# Substitutions in a helical minibinder against acyl carrier protein

Target, acyl carrier protein: MSSETDPDPAVADRLERFIRHEGRVAPSDSDFDRQVDLFSAGYLDSLGLLHLITYLEQDFGVVLDDEAFIDPDFVTIDGMSRLISRALRLVGPETQADVAR

Starting binder: ARREEREDELSELKARVLRRIERIMPKIDQKIERYERRGGDSGDDDDDDDDDSRVAFLATMKALLDDLFDAVVEALEDDD

Folding the sequences together gives this model.
């Protein structure tokens, strides 16, 4: 019952803002969306990945497990939002409330 | 004090990232090896396309994580 959850819009919005800043995505870039492969398209590199992991731990309070890094959902904003939402459900409602703020 | 506290937290995070990569890399290698062996066996129906896509994704993640490992090691060495 856990694989088809829609991405939380608040999580996806926060991820998009972070990634646009980290990848220096131009406002006129029409190729950037929530379904693009962030690494293959070149928006994030290895250091961007480090900063993303740091952001997830410090801002969302979520440490994705090792299986997330080998899940194809990891490389898109929508997919990563689903992984984060799944992880937040496992840690409890109080964590979700903090993220929703 | 604030500066030292931030540097300590960042170094600890970098060390955790290195340990994660060391844990994940052999899992990636094992999955790639298993999928490549199954692809050569011709016993499954049309799942070969899924296996090829998973191998391509895993190879990309392996390259990213390998580059990240080197970058974090280099950053820790130059962090003074």
């Amino acid at each position: 019952m856990s694989s088809e959850t829609d991405p939380d819009p608040a999580v996806a919005d926060r991820l998009e803002r972070f990634i646009r800043h980290e990848g220096r995505v131009a406002p006129s870039d029409s190729d950037f969306d929530r379904q693009v492969d962030l690494f293959s398209a070149g928006y994030l590199d290895s250091l961007g990945l480090l900063h993303l992991i740091t952001y997830l731990e410090q801002d969302f309070g979520v440490v994705l497990d090792d299986e997330a890094f080998i899940d194809p959902d990891f490389v898109t904003i929508d997919g990563m939002s689903r992984l984060i939402s799944r992880a937040l459900r496992l840690v409890g409602p109080e964590t979700q409330a903090d993220v929703a703020r | 004090a604030r500066r030292e506290e931030r540097e300590d937290e960042l170094s600890e995070l970098k060390a955790r990232v290195l340990r994660r990569i060391e844990r994940i890399m052999p899992k990636i290698d094992q999955k790639i090896e298993r999928y490549e062996r199954r692809g050569g066996d011709s016993g499954d129906d049309d799942d070969d396309d899924d296996d090829d896509s998973r191998v391509a994704f895993l190879a990309t993640m392996k390259a990213l994580l390998d580059d990240l490992f080197d970058a974090v090691v280099e950053a820790l060495e130059d962090d003074d």

The site is mostly helical. The target offers nonpolar side chains, including Phe39, Leu49, Leu50, Phe69, Ile70 and Pro72, alongside the acidic Glu57, Asp66 and Glu67. In the starting binder, helix 1 pairs Arg16 and Arg20 with target Glu57, and Arg23 and Lys27 with target Asp66. Helix 2 lays Phe57, Leu58, Met61, Leu64 and Leu68 on the mainly nonpolar surface.

All structures and binding effects here are computed, not measured in experiments.

## Leu13His/Arg20Lys/Leu68Ala

Swapped into the starting design, Leu13His/Arg20Lys/Leu68Ala is predicted to boost binding. Binder His13 keeps the contact with target Thr54 and adds a hydrogen bond that leucine cannot make. Binder Lys20 moves its salt bridge from target Glu57 to Asp66, retaining the contacts with target Phe69 and the target's Leu64 backbone. Binder Ala68 gives up most of leucine's packing, while binder Leu65 takes over at target Leu49. This candidate becomes the baseline, the design on which further substitutions are made and judged.

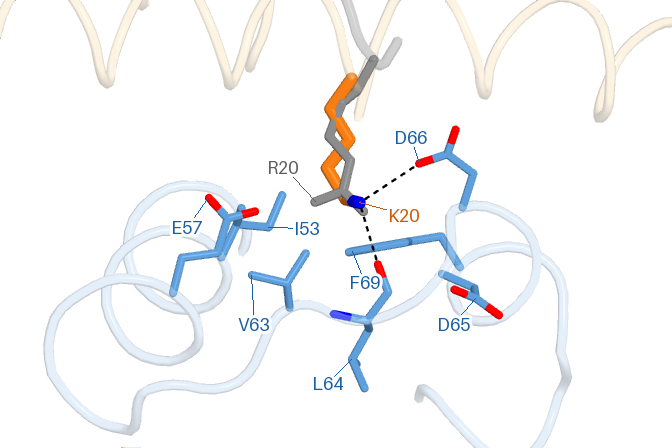
Binder Arg20Lys, with the old side chain in gray and the new in orange, near target Glu57, Leu64, Asp66 and Phe69 in blue. The close-ups each come from a single predicted structure, whose polar contacts are dashed; the text goes by what most predictions agree on, which may be fewer bonds.

## Arg23Gln/Phe57Trp/Leu64Glu

Arg23Gln/Phe57Trp/Leu64Glu is expected to weaken the complex greatly. No reliable bound structure emerges, so explanations rest on the old contacts. Binder Gln23 lacks the charge that pairs with target Asp66, Trp57 may crowd target Ile70 and Pro72, and the binder's Glu64 would put an acid beside target Phe39 and Asp45. The baseline stays.

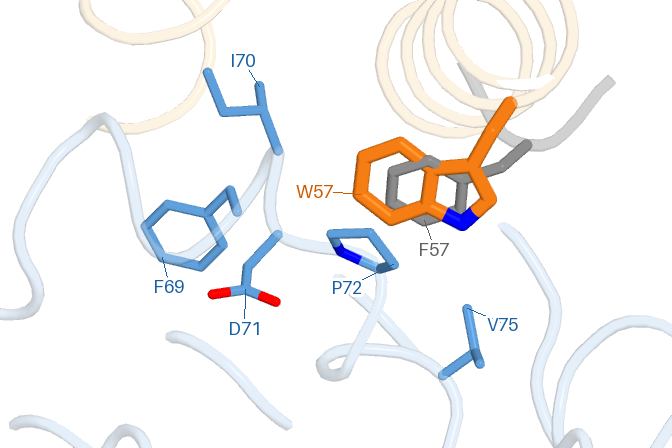
Binder Phe57Trp beside target Ile70, Asp71, Pro72 and Val75.

## Lys20Val/Phe57Leu/Leu65Trp/Val72Ile

The Lys20Val/Phe57Leu/Leu65Trp/Val72Ile mutant is predicted to bind less avidly than the baseline. Binder Val20 still touches target Phe69 but loses the salt bridge and backbone hydrogen bond, and binder Leu57 keeps only target Pro72. Binder Trp65 reaches beyond target Leu49 to Ile53, Phe69 and Phe74, while binder Ile72 stays on target Leu50. The added packing apparently fails to cover the losses, and the candidate is dropped.

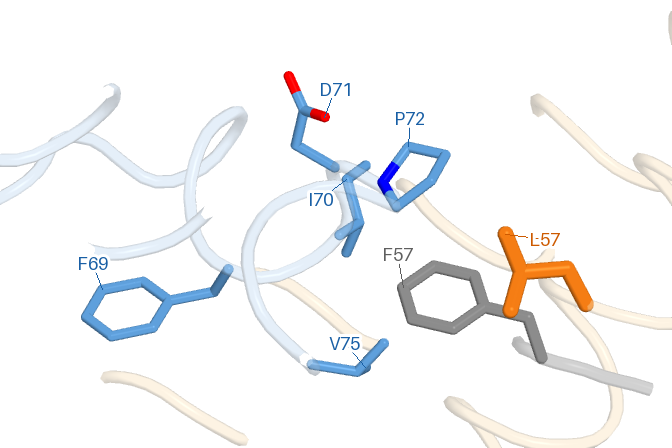
Binder Phe57Leu with target Ile70, Asp71, Pro72 and Val75.

## Lys20Arg/Arg23Gln/Lys31Asp/Leu64Phe

Lys20Arg/Arg23Gln/Lys31Asp/Leu64Phe leaves a much weaker binder in the prediction, with an uncertain placement, and is discarded. Binder Arg20 merely restores the starting residue. Gln23 and Asp31 make helix 1 less positive opposite an acidic surface, and binder Phe64 may be too bulky beside target Phe39 and Ser46. These possible causes cannot be separated.

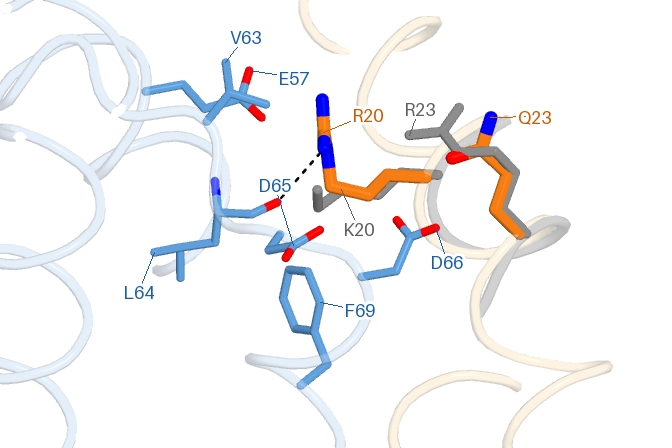
Binder Lys20Arg/Arg23Gln near target Glu57, Asp66 and Phe69.

## Arg2Ser/Val17Ile/Ala71Ile

Introduced into the baseline, Arg2Ser/Val17Ile/Ala71Ile boosts computed binding. Binder Ala71 only grazes target Leu47, whereas Ile71 rests against target Ser46, Leu47 and Leu50. Binder Ile17 stays on target Leu50, and binder position 2 has no lasting contact in either form. Fuller coverage of the target's leucines is a plausible reason, perhaps helped by a backbone hydrogen bond gained between binder Leu64 and target Ser46. All three substitutions carry forward.

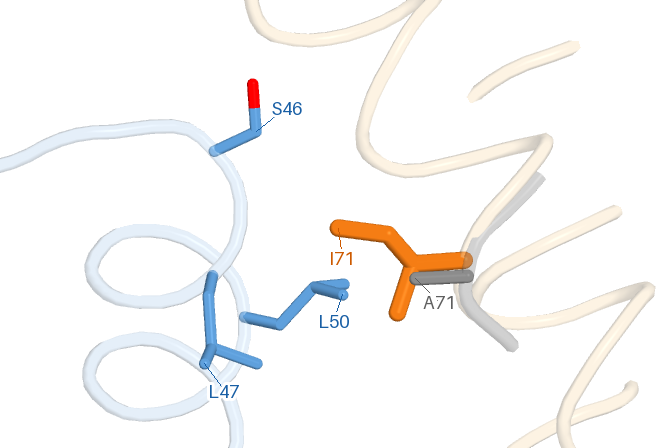
Binder Ala71Ile with target Ser46, Leu47 and Leu50.

## Arg16Lys/Ile24Leu/Leu58Glu/Leu65Tyr

Arg16Lys/Ile24Leu/Leu58Glu/Leu65Tyr is expected to weaken the complex severely, and its bound geometry is unresolved. Leu58Glu is a natural suspect because it puts a charge where leucine covers target Ile70. However, the other substitutions also alter contact residues: binder 16 pairs with target Glu57, binder 24 meets target Asp66 and Phe69, and binder 65 meets target Leu49. None is kept.

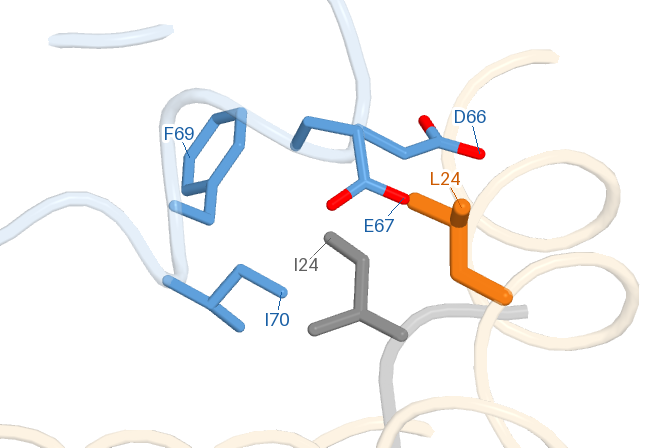
Binder Ile24Leu, laid onto the earlier design's pose, near target Asp66 and Phe69.

## Ile24Lys/Lys27Met/Val72Thr

The Ile24Lys/Lys27Met/Val72Thr mutant should, by prediction, bind far less avidly than the baseline. It cannot be placed reliably. Binder Lys24 would bring charge against target Phe69, and binder Thr72 a hydroxyl against target Leu50, both probably costly to bury. Binder Met27 cannot keep the salt bridge to target Glu67. The baseline stands.

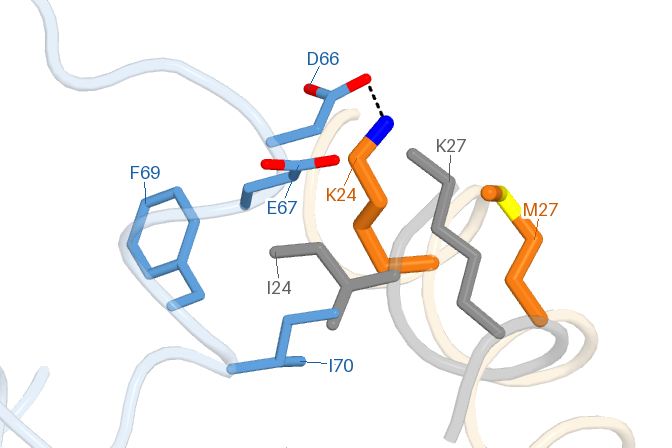
Binder Ile24Lys/Lys27Met beside target Asp66, Glu67, Phe69 and Ile70.

## Arg23His/Leu64Tyr/Leu65Lys/Ala68Leu

Arg23His/Leu64Tyr/Leu65Lys/Ala68Leu gives a much weaker predicted binder, without a trustworthy complex, and is set aside. Binder His23, mostly neutral, is a poor replacement for arginine opposite target Asp66. Binder Tyr64 may crowd target Phe39, and binder Lys65 would put charge on target Leu49. Ala68Leu restores the starting residue, so it seems the least likely sole cause.

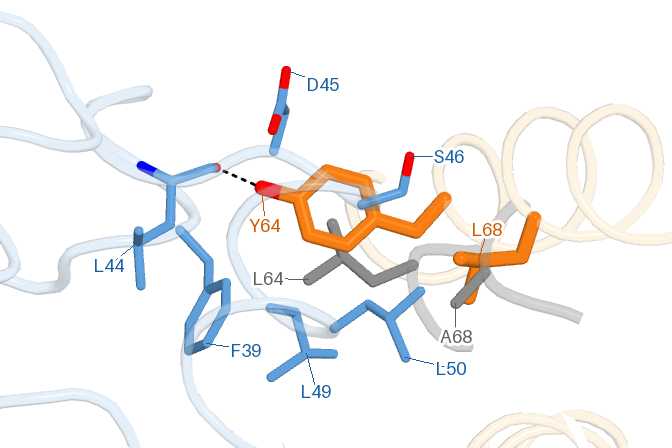
Binder Leu64Tyr/Ala68Leu near target Phe39, Ser46, Leu49 and Leu50.

## Glu9Arg/Ser11Arg/Lys31Glu/Leu64Ile

Swapped into the baseline, Glu9Arg/Ser11Arg/Lys31Glu/Leu64Ile improves modelled binding. Binder Ile64 keeps leucine's contacts with target Phe39, Asp45 and Ser46 and adds Leu49, while binder Glu31 largely withdraws from target Ile70. Binder Met61 shifts from target Phe69 to Phe39, binder Arg54 gains target Pro72, and binder His13 loses a hydrogen bond to target Glu57. The two new arginines have no stable partner, though their charge may suit this acidic target at a distance. This candidate becomes the baseline.

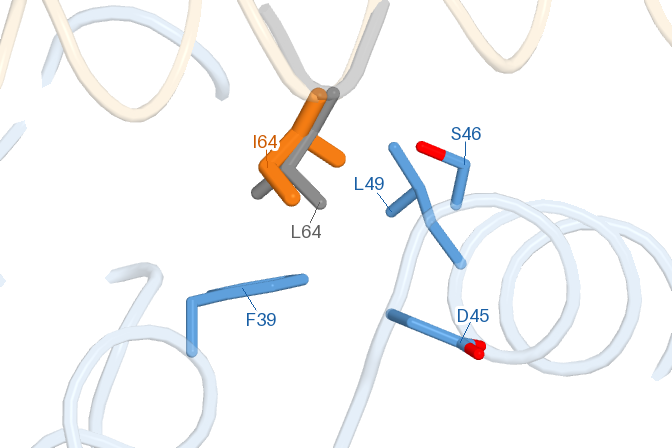
Binder Leu64Ile with target Phe39, Asp45, Ser46 and Leu49.

## Glu31Ser/Leu58Val/Ile64Phe

Glu31Ser/Leu58Val/Ile64Phe is expected to weaken the complex sharply. Binder Phe64 loses target Leu49 and the backbone hydrogen bond with target Ser46, and the salt bridge from binder Lys27 to target Glu67 also goes. Binder Val58 still meets target Ile70, while binder Ser31 has no lasting contact. An aromatic ring at binder position 64 again accompanies a large loss, which suggests a poor fit. The candidate is dropped.

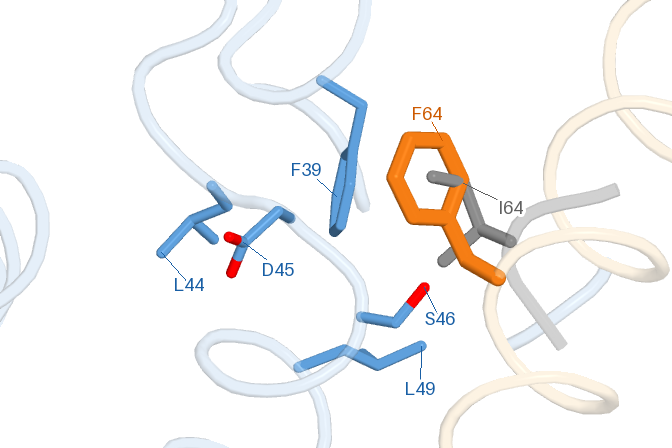
Binder Ile64Phe with target Phe39, Asp45, Ser46 and Leu49.

## Asp8Arg/Asp48Ala/Leu65Phe

The Asp8Arg/Asp48Ala/Leu65Phe mutant is predicted to bind about as well as the baseline. Binder Phe65 keeps target Leu49 and adds Phe69, while binder positions 8 and 48 remain without regular partners. Extra packing and a more positive net charge together bring no evident gain, so the baseline is retained.

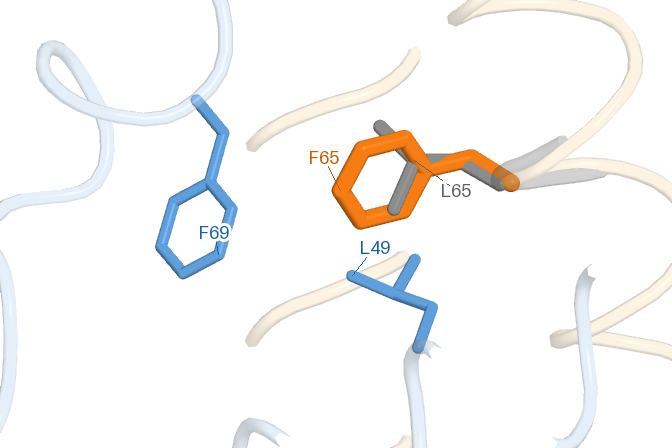
Binder Leu65Phe beside target Leu49 and Phe69.

## Arg16Phe/Ile24Met/Lys27Arg/Glu31Leu

Arg16Phe/Ile24Met/Lys27Arg/Glu31Leu leaves a weaker binder in the model. Binder Phe16 exchanges the salt bridge with target Glu57 for packing against target Val63. The binder's Met24, Arg27 and Leu31 reproduce their predecessors' contacts. The lost charge pair is therefore the most visible explanation, even though binder His13 regains its hydrogen bond to target Glu57. Nothing carries forward.

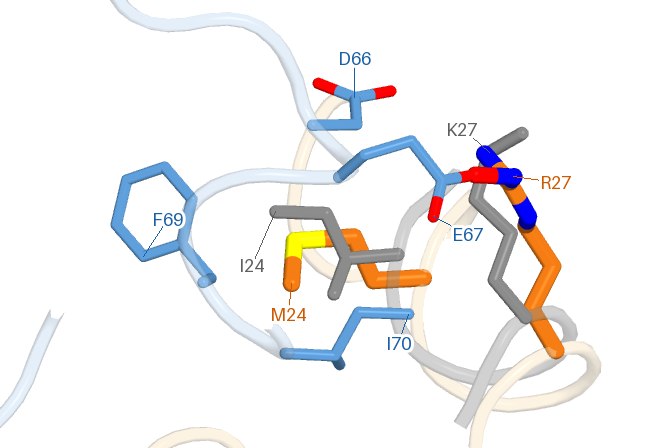
Binder Ile24Met/Lys27Arg near target Asp66, Glu67 and Phe69.

## Arg16Met/Lys20Asn/Lys27Arg/Phe57Met

Placed in the baseline, Arg16Met/Lys20Asn/Lys27Arg/Phe57Met impairs predicted binding. Binder Met16 lets go of target Glu57, and binder Asn20 only brushes target Asp66, losing lysine's other contacts. Binder Arg27 preserves the pairing with target Glu67, while binder Met57 keeps target Pro72 and Val75 but not Ile70 or Asp71. Losing two salt bridges probably contributes. The baseline stays.

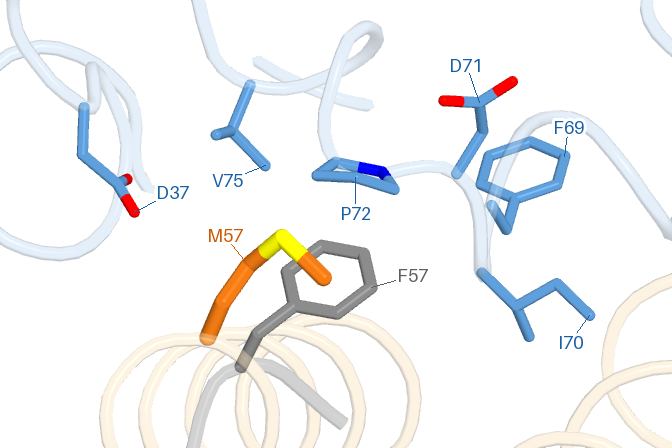
Binder Phe57Met with target Ile70, Asp71, Pro72 and Val75.

## His13Tyr/Ala15Glu/Lys27Leu/Arg54Met

His13Tyr/Ala15Glu/Lys27Leu/Arg54Met is expected to strengthen the complex. Binder Leu27 trades the salt bridge with target Glu67 for packing against target Asp66 and Ile70. Binder Tyr13 keeps the hydrogen bond to target Thr54 without the packing, binder Met54 stays on target Pro72, and binder Glu15 has no steady partner. Covering target Ile70 may be worth more than the lost charge pair, although that effect is not isolated. All four join the baseline.

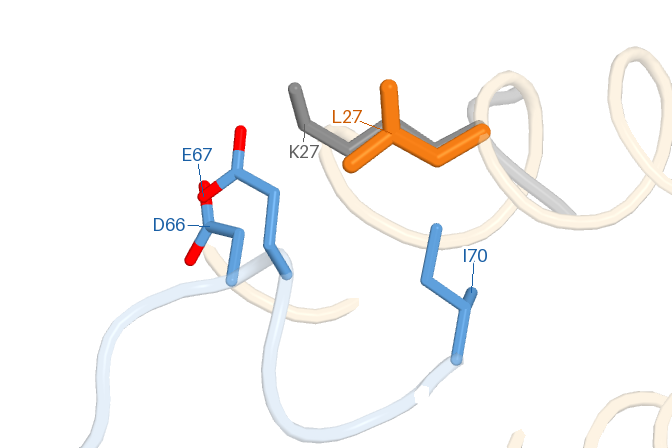
Binder Lys27Leu beside target Asp66, Glu67 and Ile70.

## Tyr13His/Gln30Glu/Asp78Ala

The Tyr13His/Gln30Glu/Asp78Ala mutant is predicted to bind much as the baseline does. Binder His13 keeps the hydrogen bond to target Thr54 and recovers packing there, while binder positions 30 and 78 stay outside the interface. This suggests that either polar ring serves, and that tyrosine is not the main source of the preceding gain. The baseline is unchanged.

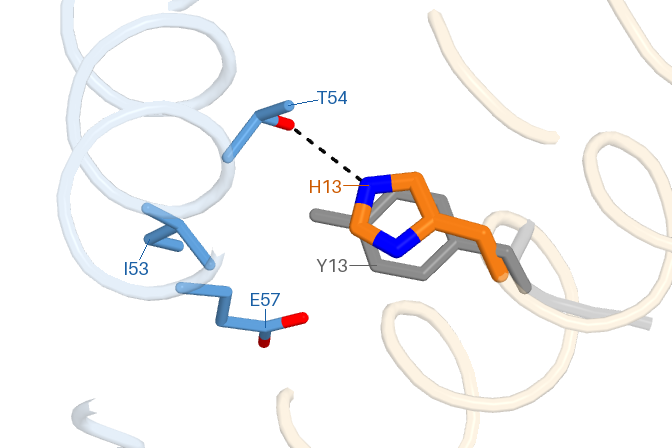
Binder Tyr13His near target Ile53, Thr54 and Glu57.

## Glu31Lys/Phe57Ser/Ile64Thr

Glu31Lys/Phe57Ser/Ile64Thr leaves a roughly equal binder by computation. Binder Ser57 gives up the ring's packing but forms a hydrogen bond with target Asp37, and binder Lys31 adds one to the backbone of target Ile70. Binder Thr64, branched like isoleucine, keeps the same contacts, and binder Thr60 gains target Phe39. The new interactions may offset the missing ring. The candidate is not adopted.

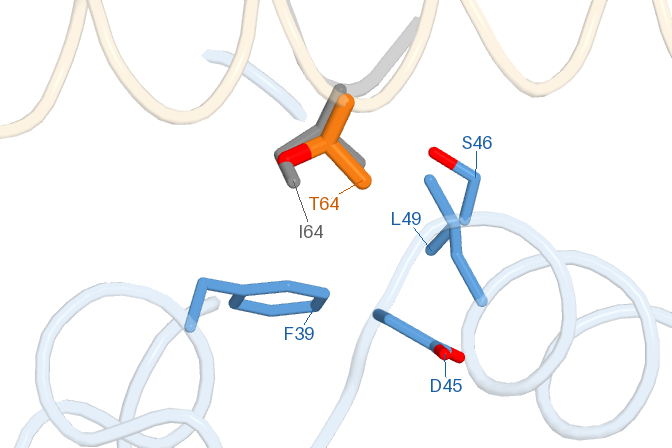
Binder Ile64Thr with target Phe39, Ser46 and Leu49.

## The final design and what the target wants

The best design is the baseline set by His13Tyr/Ala15Glu/Lys27Leu/Arg54Met. It is predicted to bind far better than the starting binder, with a confidently modelled interface.

Final binder: ASREEREDRLREYKERILRKIERIMPLIDQEIERYERRGGDSGDDDDDDDDDSMVAFLATMKAILDDAFDIVVEALEDDD

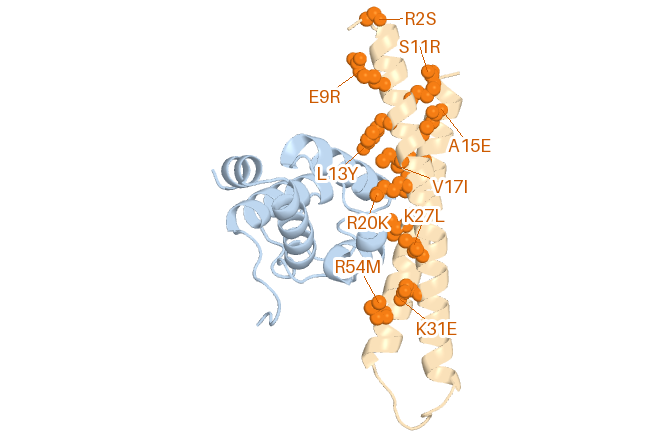
The whole final complex, with the target in pale blue, the binder in pale orange and side chains that differ from the start as orange spheres.

On binder helix 1, the predictions favor Arg16, Lys20 and Arg23 as positive partners for target Glu57 and Asp66, and histidine or tyrosine at position 13 to hydrogen-bond with target Thr54. The binder's nonpolar Ile24, Leu27 and Ile28 then cover target Phe69 and Ile70. A salt bridge to target Glu67 appears dispensable.

On binder helix 2, they favor a compact, branched side chain at 64, such as isoleucine or threonine, against target Phe39, Ser46 and Leu49. The binder's nonpolar Leu65, Ala68, Ile71 and Val72 cover target Leu47, Leu49 and Leu50, while its Met54, Phe57, Leu58 and Met61 meet the stretch from target Ile70 to Val75. Binder Phe57 packs broadly, but serine is tolerated there alongside other changes.

The predictions argue against removing the positive charges at binder 16, 20 and 23, placing aromatic or acidic residues at 64, and introducing charge at 24, 58 or 65. Larger rings at binder 65 can add contacts without any predicted gain. Every candidate combines several substitutions, so these preferences are inferences, best supported where the same pattern recurs.